# Designing a minibinder against a RelE/ParE family toxin

The target is a type II toxin-antitoxin system RelE/ParE family toxin from Lachnospiraceae.

Target sequence: MDNFEVKLSRESIYDIADISEYIELRFGFERAEQFDDEIQDVLSELSWKFKHNRGTGIYYRGKLILKKVFKPSIIFYFVDDIEKKIYVVRVLRHERDWQKILRETTSYTFD

Starting binder sequence: MEFEIMRLALEVIAETGDPEVAAEFFRALRSLARGEDPDESAATLYRLVTSNVPDPDLRRRARRAALRFLYRARYRRR

Backbone model:
């Protein structure tokens, strides 16, 4: 089983920062630290377990955006099978209008 | 420059051992200290720590510091 390289967009890092701070303000430092660890575990899992997640029906530059549920958030990504890379575009809480957000986004910043 | 990030930067540089990574790290820190694109600089530090710090405790602390700084840069502005 191939491990694909997971790359985070700048926008997804902003998303993670927003969620982590929300958790810290509402539930304390230890819970935020736990979230920081859990998201890294999920992203590590995504590197080899990415093929069976559901599609969003939304495309970015010809690539279908897939979603991985990580309650209460959803990790949105697309796959480059040729370069064996996974591009995480956003990490959004499930109650947000992520369909509108994804449809209206014209570009993501990757390093 | 935030004291916590600077202190952790010294520890990160000592651990990485790769001078090109260290130089990239210093560039991001310098940009952050000058207030140049603080959101971008903090996000860059998050990526660099994730990719280049093998010690899990230092990596966790440094990532946490970068996330806190990134939040402050984006939302504690007027």

All structures and changes in binding described here come from computation, not measurement.

## 1. Tyrosine 46 to leucine, arginine 60 to histidine

This variant is predicted to bind far worse than the starting design, our first baseline. There, Tyr46 in binder helix 3 touches target Ile13 and hydrogen-bonds to Gln40, while Arg60 in helix 4 forms a salt bridge with target Asp37. Leucine cannot make that hydrogen bond and histidine is mostly uncharged, but with no reliable pose, either could be responsible.

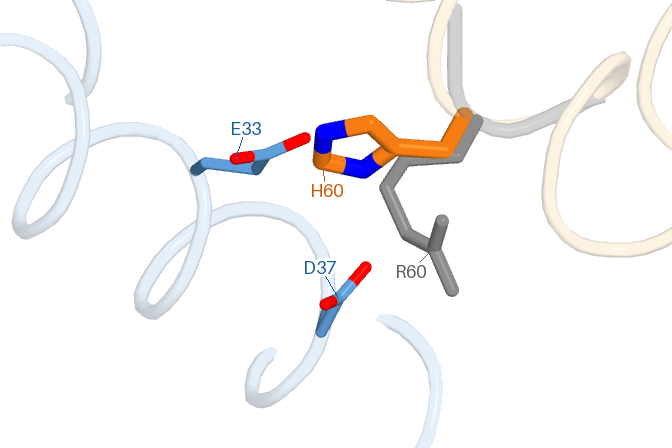
Arginine 60 to histidine on the earlier pose, near target Glu33 and Asp37, with the old side chain gray, the new one orange and target residues blue. In every panel, a dashed line is a polar contact in that particular model; the text goes by what most predictions agree on, which may be fewer bonds.

## 2. Serine 41 to alanine, arginine 74 to lysine

Together these mutations are predicted to strengthen binding, and the variant becomes the baseline. Position 41, in helix 3, has no lasting target contact before or after. In helix 4, Lys74 keeps arginine's salt bridge to target Asp18 but not its contact with Tyr14. Elsewhere, binder Asp37 pairs with target Arg10, binder Asp39 hydrogen-bonds to target Tyr14, and binder Tyr46 reaches target Leu8. Neither mutation can be credited alone.

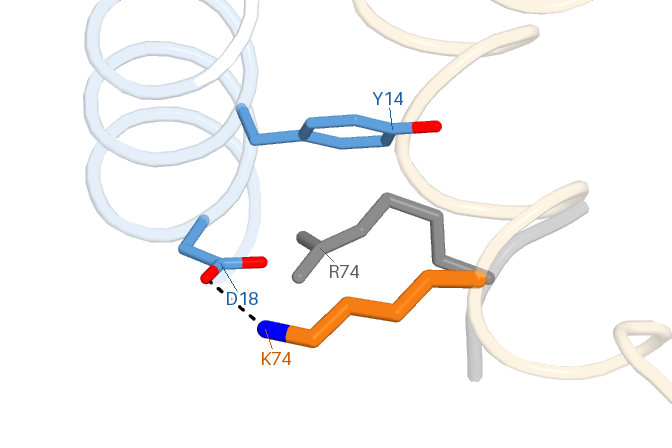
Arginine 74 to lysine, with target Tyr14 and Asp18.

## 3. Glutamate 40 to tryptophan, leucine 67 to tyrosine

The pair is predicted to weaken binding greatly. In the baseline, Glu40 in helix 3 pairs with target Arg10, and Leu67 in helix 4 rests against target Ile16 and Ala17. The variant has no dependable pose, perhaps because of lost charge, added bulk or both.

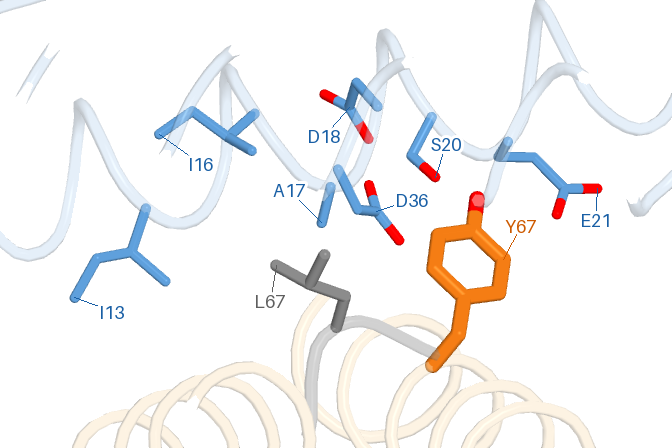
Leucine 67 to tyrosine, with target Ile13, Ile16, Ala17, Asp18, Ser20, Glu21 and Asp36.

## 4. Tyrosine 46 to phenylalanine, arginine 64 to lysine

Predicted binding is about the same, so the baseline stays. The pose, however, is different. Phe46 keeps none of tyrosine's steady contacts. In helix 4, Arg64 had engaged target Ser20, Glu24, Phe29 and Asp36, whereas Lys64 touches Ala17 and forms salt bridges with Asp18 and Glu21. The tie therefore does not show that these residues are interchangeable in the original pose.

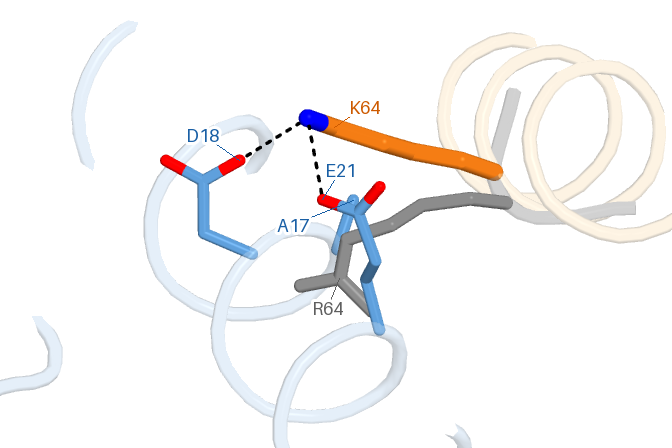
Arginine 64 to lysine, with the old binder laid onto the new pose, near target Ala17, Asp18 and Glu21.

## 5. Aspartate 39 to phenylalanine, tyrosine 71 to leucine

This combination is predicted to bind much worse. Baseline Asp39, in helix 3, hydrogen-bonds to target Tyr14, and Tyr71, in helix 4, lies across target Ala17, Asp18 and Glu21. Phenylalanine lacks the hydrogen-bonding group and leucine offers less surface, though no trustworthy pose emerges to test either explanation.

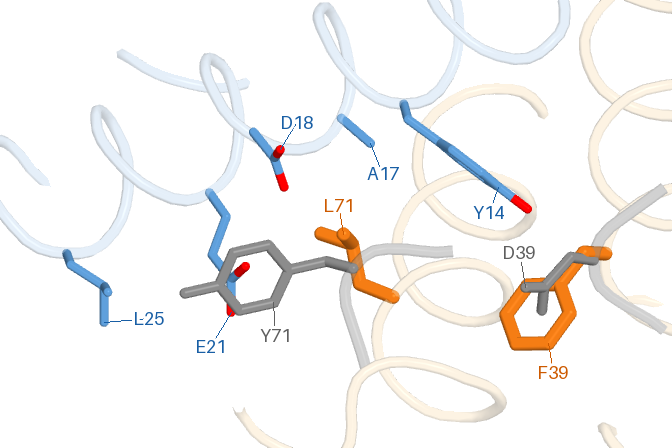
Tyrosine 71 to leucine and aspartate 39 to phenylalanine, with target Tyr14, Ala17, Asp18, Glu21 and Leu25.

## 6. Tyrosine 46 to glutamate, leucine 70 to alanine

Again the mutations are predicted to weaken binding sharply, and the binder cannot be placed with confidence. Glutamate brings a charge to the spot where Tyr46 meets nonpolar target Leu8 and Ile13. Alanine removes most of the helix 4 side chain that touched target Ile13 and Tyr14. Both plausibly cost hydrophobic contact.

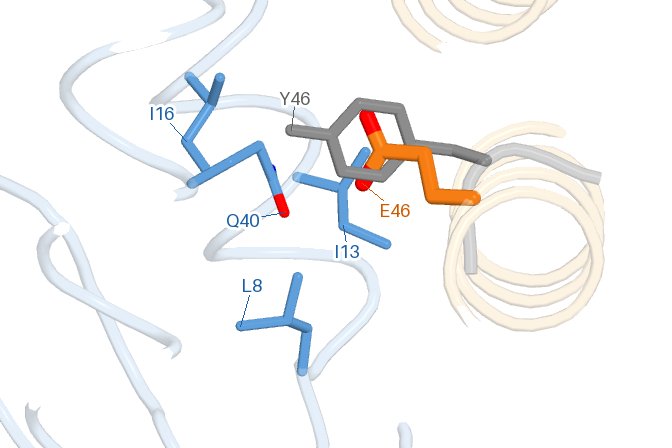
Tyrosine 46 to glutamate on the earlier pose, with target Leu8, Ile13, Ile16 and Gln40.

## 7. Arginine 47 to lysine

Predicted binding is essentially unchanged, and the mutation is not kept. Arg47, in helix 3, hydrogen-bonds to the backbone of target Leu8 and touches Ile13 and Asp111. Lysine gives up the hydrogen bond, keeps Ile13 and forms a salt bridge with Asp111. Either long, positive side chain seems to suit this site.

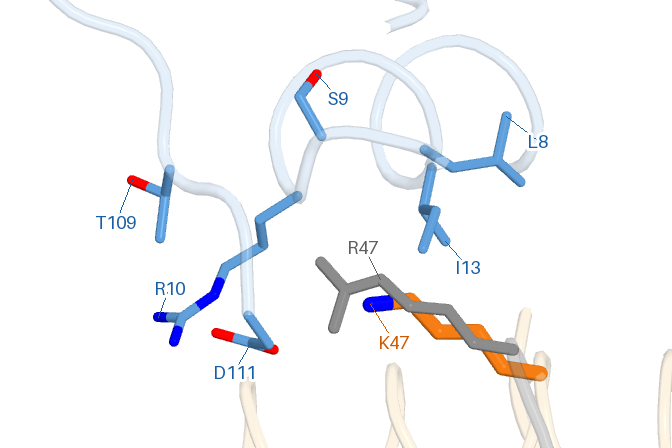
Arginine 47 to lysine, with target Leu8, Ser9, Arg10, Ile13, Thr109 and Asp111.

## 8. Tyrosine 46 to tryptophan, lysine 74 to glycine

The variant is predicted to bind far worse, and its pose is uncertain. Tryptophan may fit poorly in tyrosine's place among target Leu8, Ile13 and Gln40. Glycine removes the salt bridge to target Asp18 and also tends to destabilize helices.

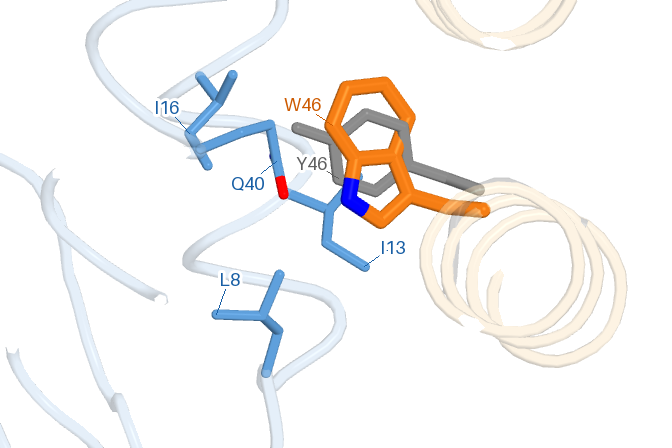
Tyrosine 46 to tryptophan on the earlier pose, with target Leu8, Ile13, Ile16 and Gln40.

## 9. Alanine 43 to leucine

This single mutation is predicted to strengthen binding and is carried forward. Ala43, in helix 3, only grazes target Arg10 and Ile13, while leucine settles against both. It probably fills spare room beside Ile13 and the nonpolar stem of Arg10. The gain comes even though binder Glu40 loses its salt bridge to that arginine in this model.

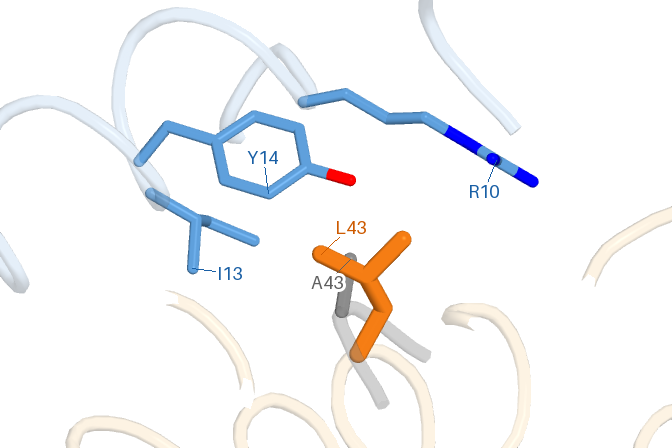
Alanine 43 to leucine, with target Arg10, Ile13 and Tyr14.

## 10. Arginine 47 to tyrosine, lysine 74 to leucine

Compared with the new baseline, this variant is predicted to bind much worse. Tyr47 still touches target Ile13 and Asp111 and hydrogen-bonds to the target backbone, and Leu74 touches target Tyr14. However, the salt bridges to target Asp111 and Asp18 disappear, and the pose shifts. Neutral contact seems a poor substitute for charge in at least one of these places.

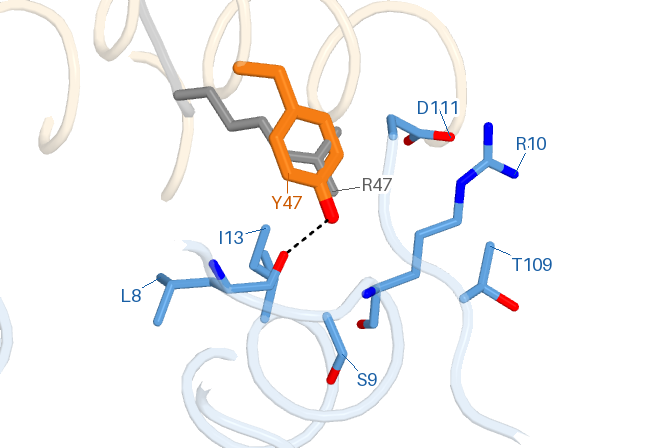
Arginine 47 to tyrosine, with target Leu8, Ser9, Arg10, Ile13, Thr109 and Asp111.

## 11. Tyrosine 46 to leucine, arginine 64 to leucine

These mutations are predicted to weaken binding severely, leaving no credible pose. Leucine cannot reproduce Arg64's hydrogen bond to target Ser20 or its salt bridges to target Glu24 and Asp36. Binder Leu46 also appeared in variant 1, so it may share the blame.

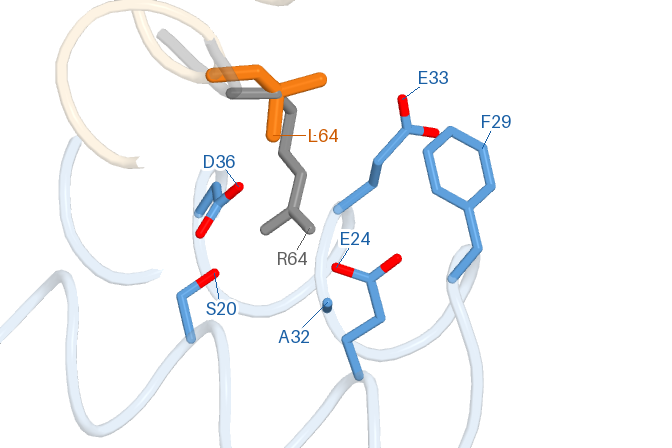
Arginine 64 to leucine on the earlier pose, with target Ser20, Glu24, Phe29, Ala32, Glu33 and Asp36.

## 12. Glutamate 24 to arginine, leucine 29 to tyrosine

The variant is predicted to bind better and becomes the baseline. Both positions lie in binder helix 2 and had no steady target contact. Arg24 now forms a salt bridge with target Asp111, while Tyr29 stays out of the interface. The charge reversal is an appealing explanation, but a contribution from the tyrosine cannot be excluded.

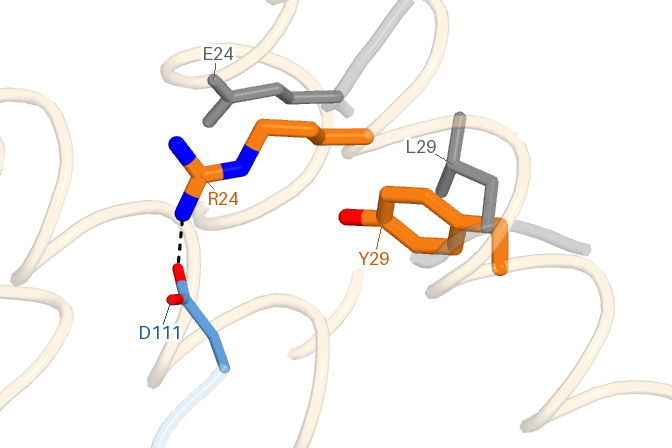
Glutamate 24 to arginine and leucine 29 to tyrosine, with target Asp111.

## 13. Aspartate 37 to serine, arginine 68 to histidine

Here the pair is predicted to weaken binding greatly. Serine, in a binder loop, loses aspartate's salt bridge to target Arg10. In helix 4, Arg68 only brushed target Phe29, and His68 hydrogen-bonds to target Glu24. That bond apparently does not compensate, as the pose shifts and binder Arg24 parts from target Asp111.

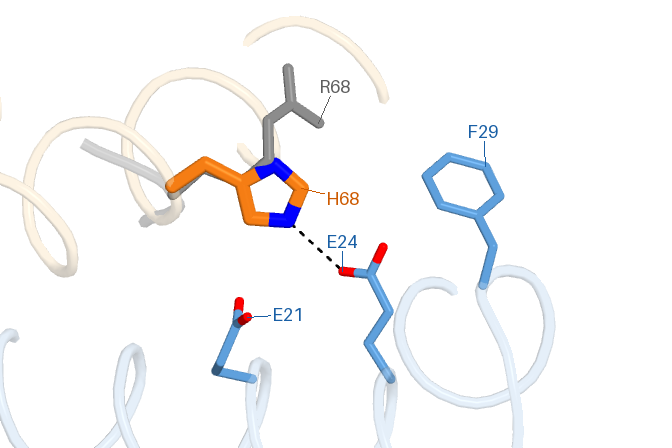
Arginine 68 to histidine, with target Glu21, Glu24 and Phe29.

## 14. Threonine 16 to glutamine

This variant is predicted to bind far worse. Neither residue, in binder helix 1, makes steady contact with the target, so direct contacts do not explain the result. The effect may be indirect, since binder Arg24 and Asp37 lose their salt bridges and binder Tyr46 leaves target Ile16.

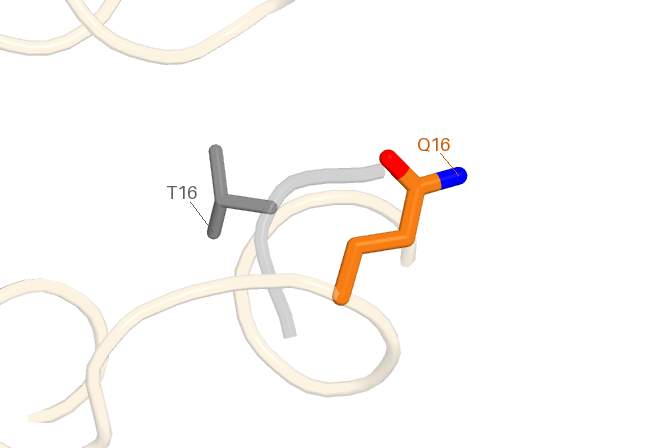
Threonine 16 to glutamine, with the old binder laid onto the new pose and no target residue close enough to draw.

## 15. Aspartate 39 to glutamate, arginine 63 to valine

The two mutations are predicted to weaken binding by a wide margin. Binder Glu39 preserves the hydrogen bond to target Tyr14. In helix 4, Arg63 had paired with target Asp37 and touched Gln40, whereas valine merely skims Asp36. That makes position 63 the likelier cause.

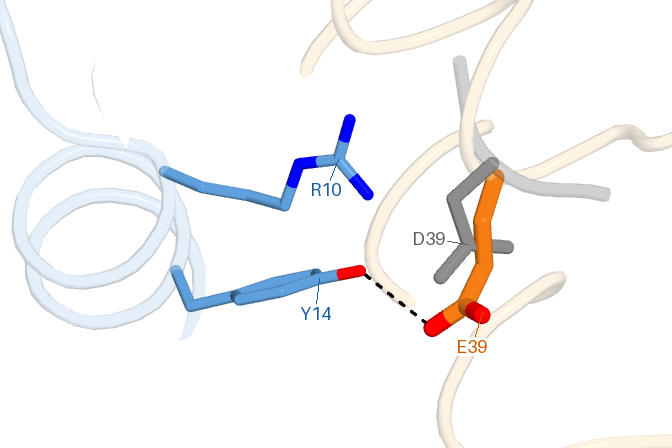
Aspartate 39 to glutamate, with target Arg10 and Tyr14.

## 16. Arginine 63 to lysine, lysine 74 to glutamate

This variant is predicted to bind much worse and yields no reliable pose. Lys63 retains the positive charge that faced target Asp37, but Glu74 puts a negative one where lysine paired with target Asp18. Repulsion is plausible, although lysine may also be an inadequate replacement at 63.

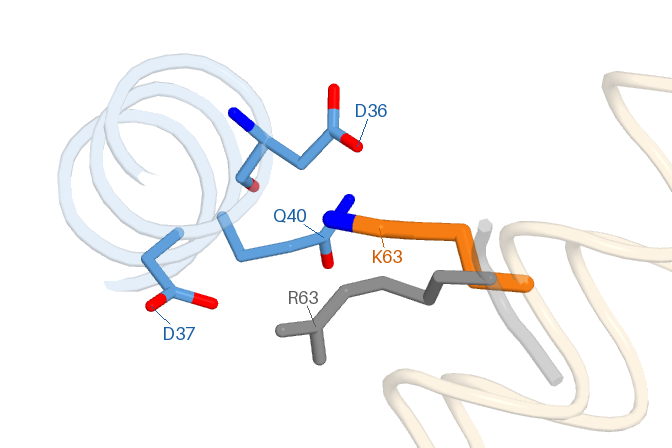
Arginine 63 to lysine on the earlier pose, with target Asp36, Asp37 and Gln40.

## 17. Methionine 6 to leucine, proline 56 to serine

The binder is predicted to bind worse, though the drop is less severe. Positions 6, in helix 1, and 56, in helix 4, have no steady target contacts before or after. Binder Tyr46 and Arg64 lose their hydrogen bonds to target Gln40 and Ser20, for reasons the contacts do not reveal.

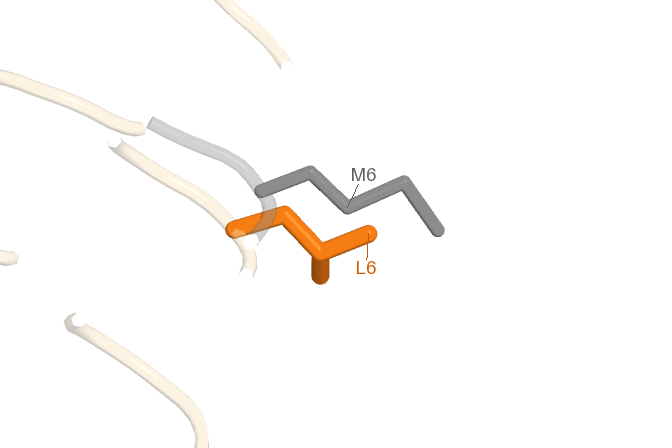
Methionine 6 to leucine, with no target residue close enough to draw.

## 18. Arginine 63 to valine

Alone, this mutation is predicted to weaken binding greatly, enough to account for variant 15. Short, uncharged valine loses both the salt bridge to target Asp37 and the contact with Gln40. The salt bridges from binder Arg24 and Asp37 also vanish, suggesting that Arg63 helps steady the wider interface.

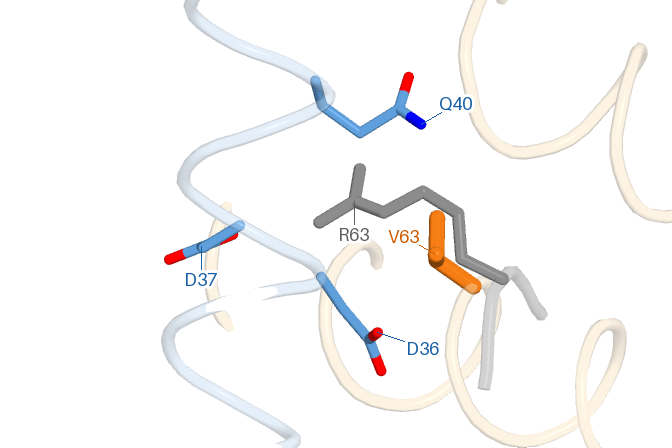
Arginine 63 to valine, with target Asp36, Asp37 and Gln40.

## 19. Arginine 63 to valine, tyrosine 75 to lysine

This pair, too, is predicted to bind far worse. Val63 touches target Gln40 here but still cannot pair with target Asp37. In helix 4, Tyr75 only grazed target Asp18, and lysine only grazes Glu21. The added charge forms no salt bridge and offers no rescue.

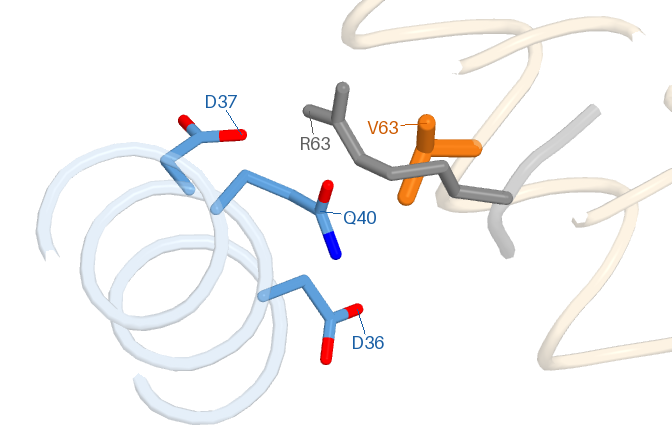
Arginine 63 to valine, with target Asp36, Asp37 and Gln40.

## The best design and what the target wants

Variant 12 is the best overall. It carries Arg24, Tyr29, Ala41, Leu43 and Lys74, has a confidently modelled interface, and is predicted to bind far better than the starting design.

Final binder sequence: MEFEIMRLALEVIAETGDPEVAARFFRAYRSLARGEDPDEAALTLYRLVTSNVPDPDLRRRARRAALRFLYRAKYRRR

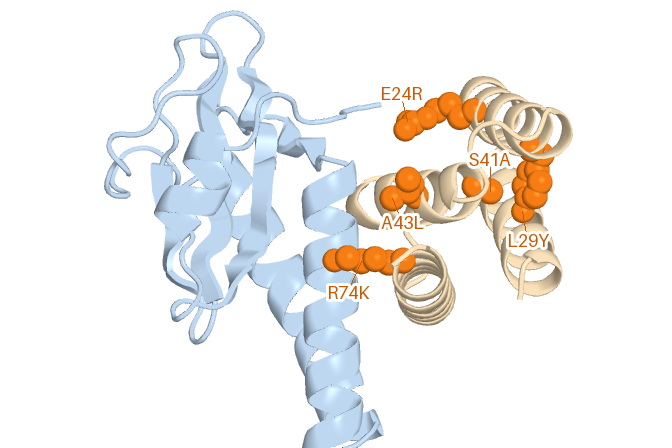
The final complex, with the target pale blue, the binder pale orange and side chains that differ from the start as orange spheres.

The predictions favor a hydrophobic center on binder helices 3 and 4. Leu43 against target Arg10 and Ile13 is the one improvement isolated by a single mutation. Tyr46 covers target Leu8, Ile13 and Ile16 while hydrogen-bonding to Gln40, and binder Leu67, Leu70 and Tyr71 extend the contact along the target helix from Tyr14 to Glu21. These tyrosines and helix 4 leucines look worth keeping, although each was changed only alongside another mutation.

Around that center, the predictions favor long, positive side chains facing the target's acidic residues. Arg63, opposite target Asp37, has the clearest support. Binder Arg60 shares that partner, Arg64 meets target Glu24 and Asp36, and Lys74 meets target Asp18. Near target Asp111, the binder benefits from Arg24, at least together with Tyr29, and accepts arginine or lysine at 47. Acidic binder residues belong at 37 and 40, facing target Arg10, and at 39, facing target Tyr14.

The predictions argue against stripping or reversing these charges, against valine at 63, and against assuming that a position outside the interface, such as binder Thr16, is free to change.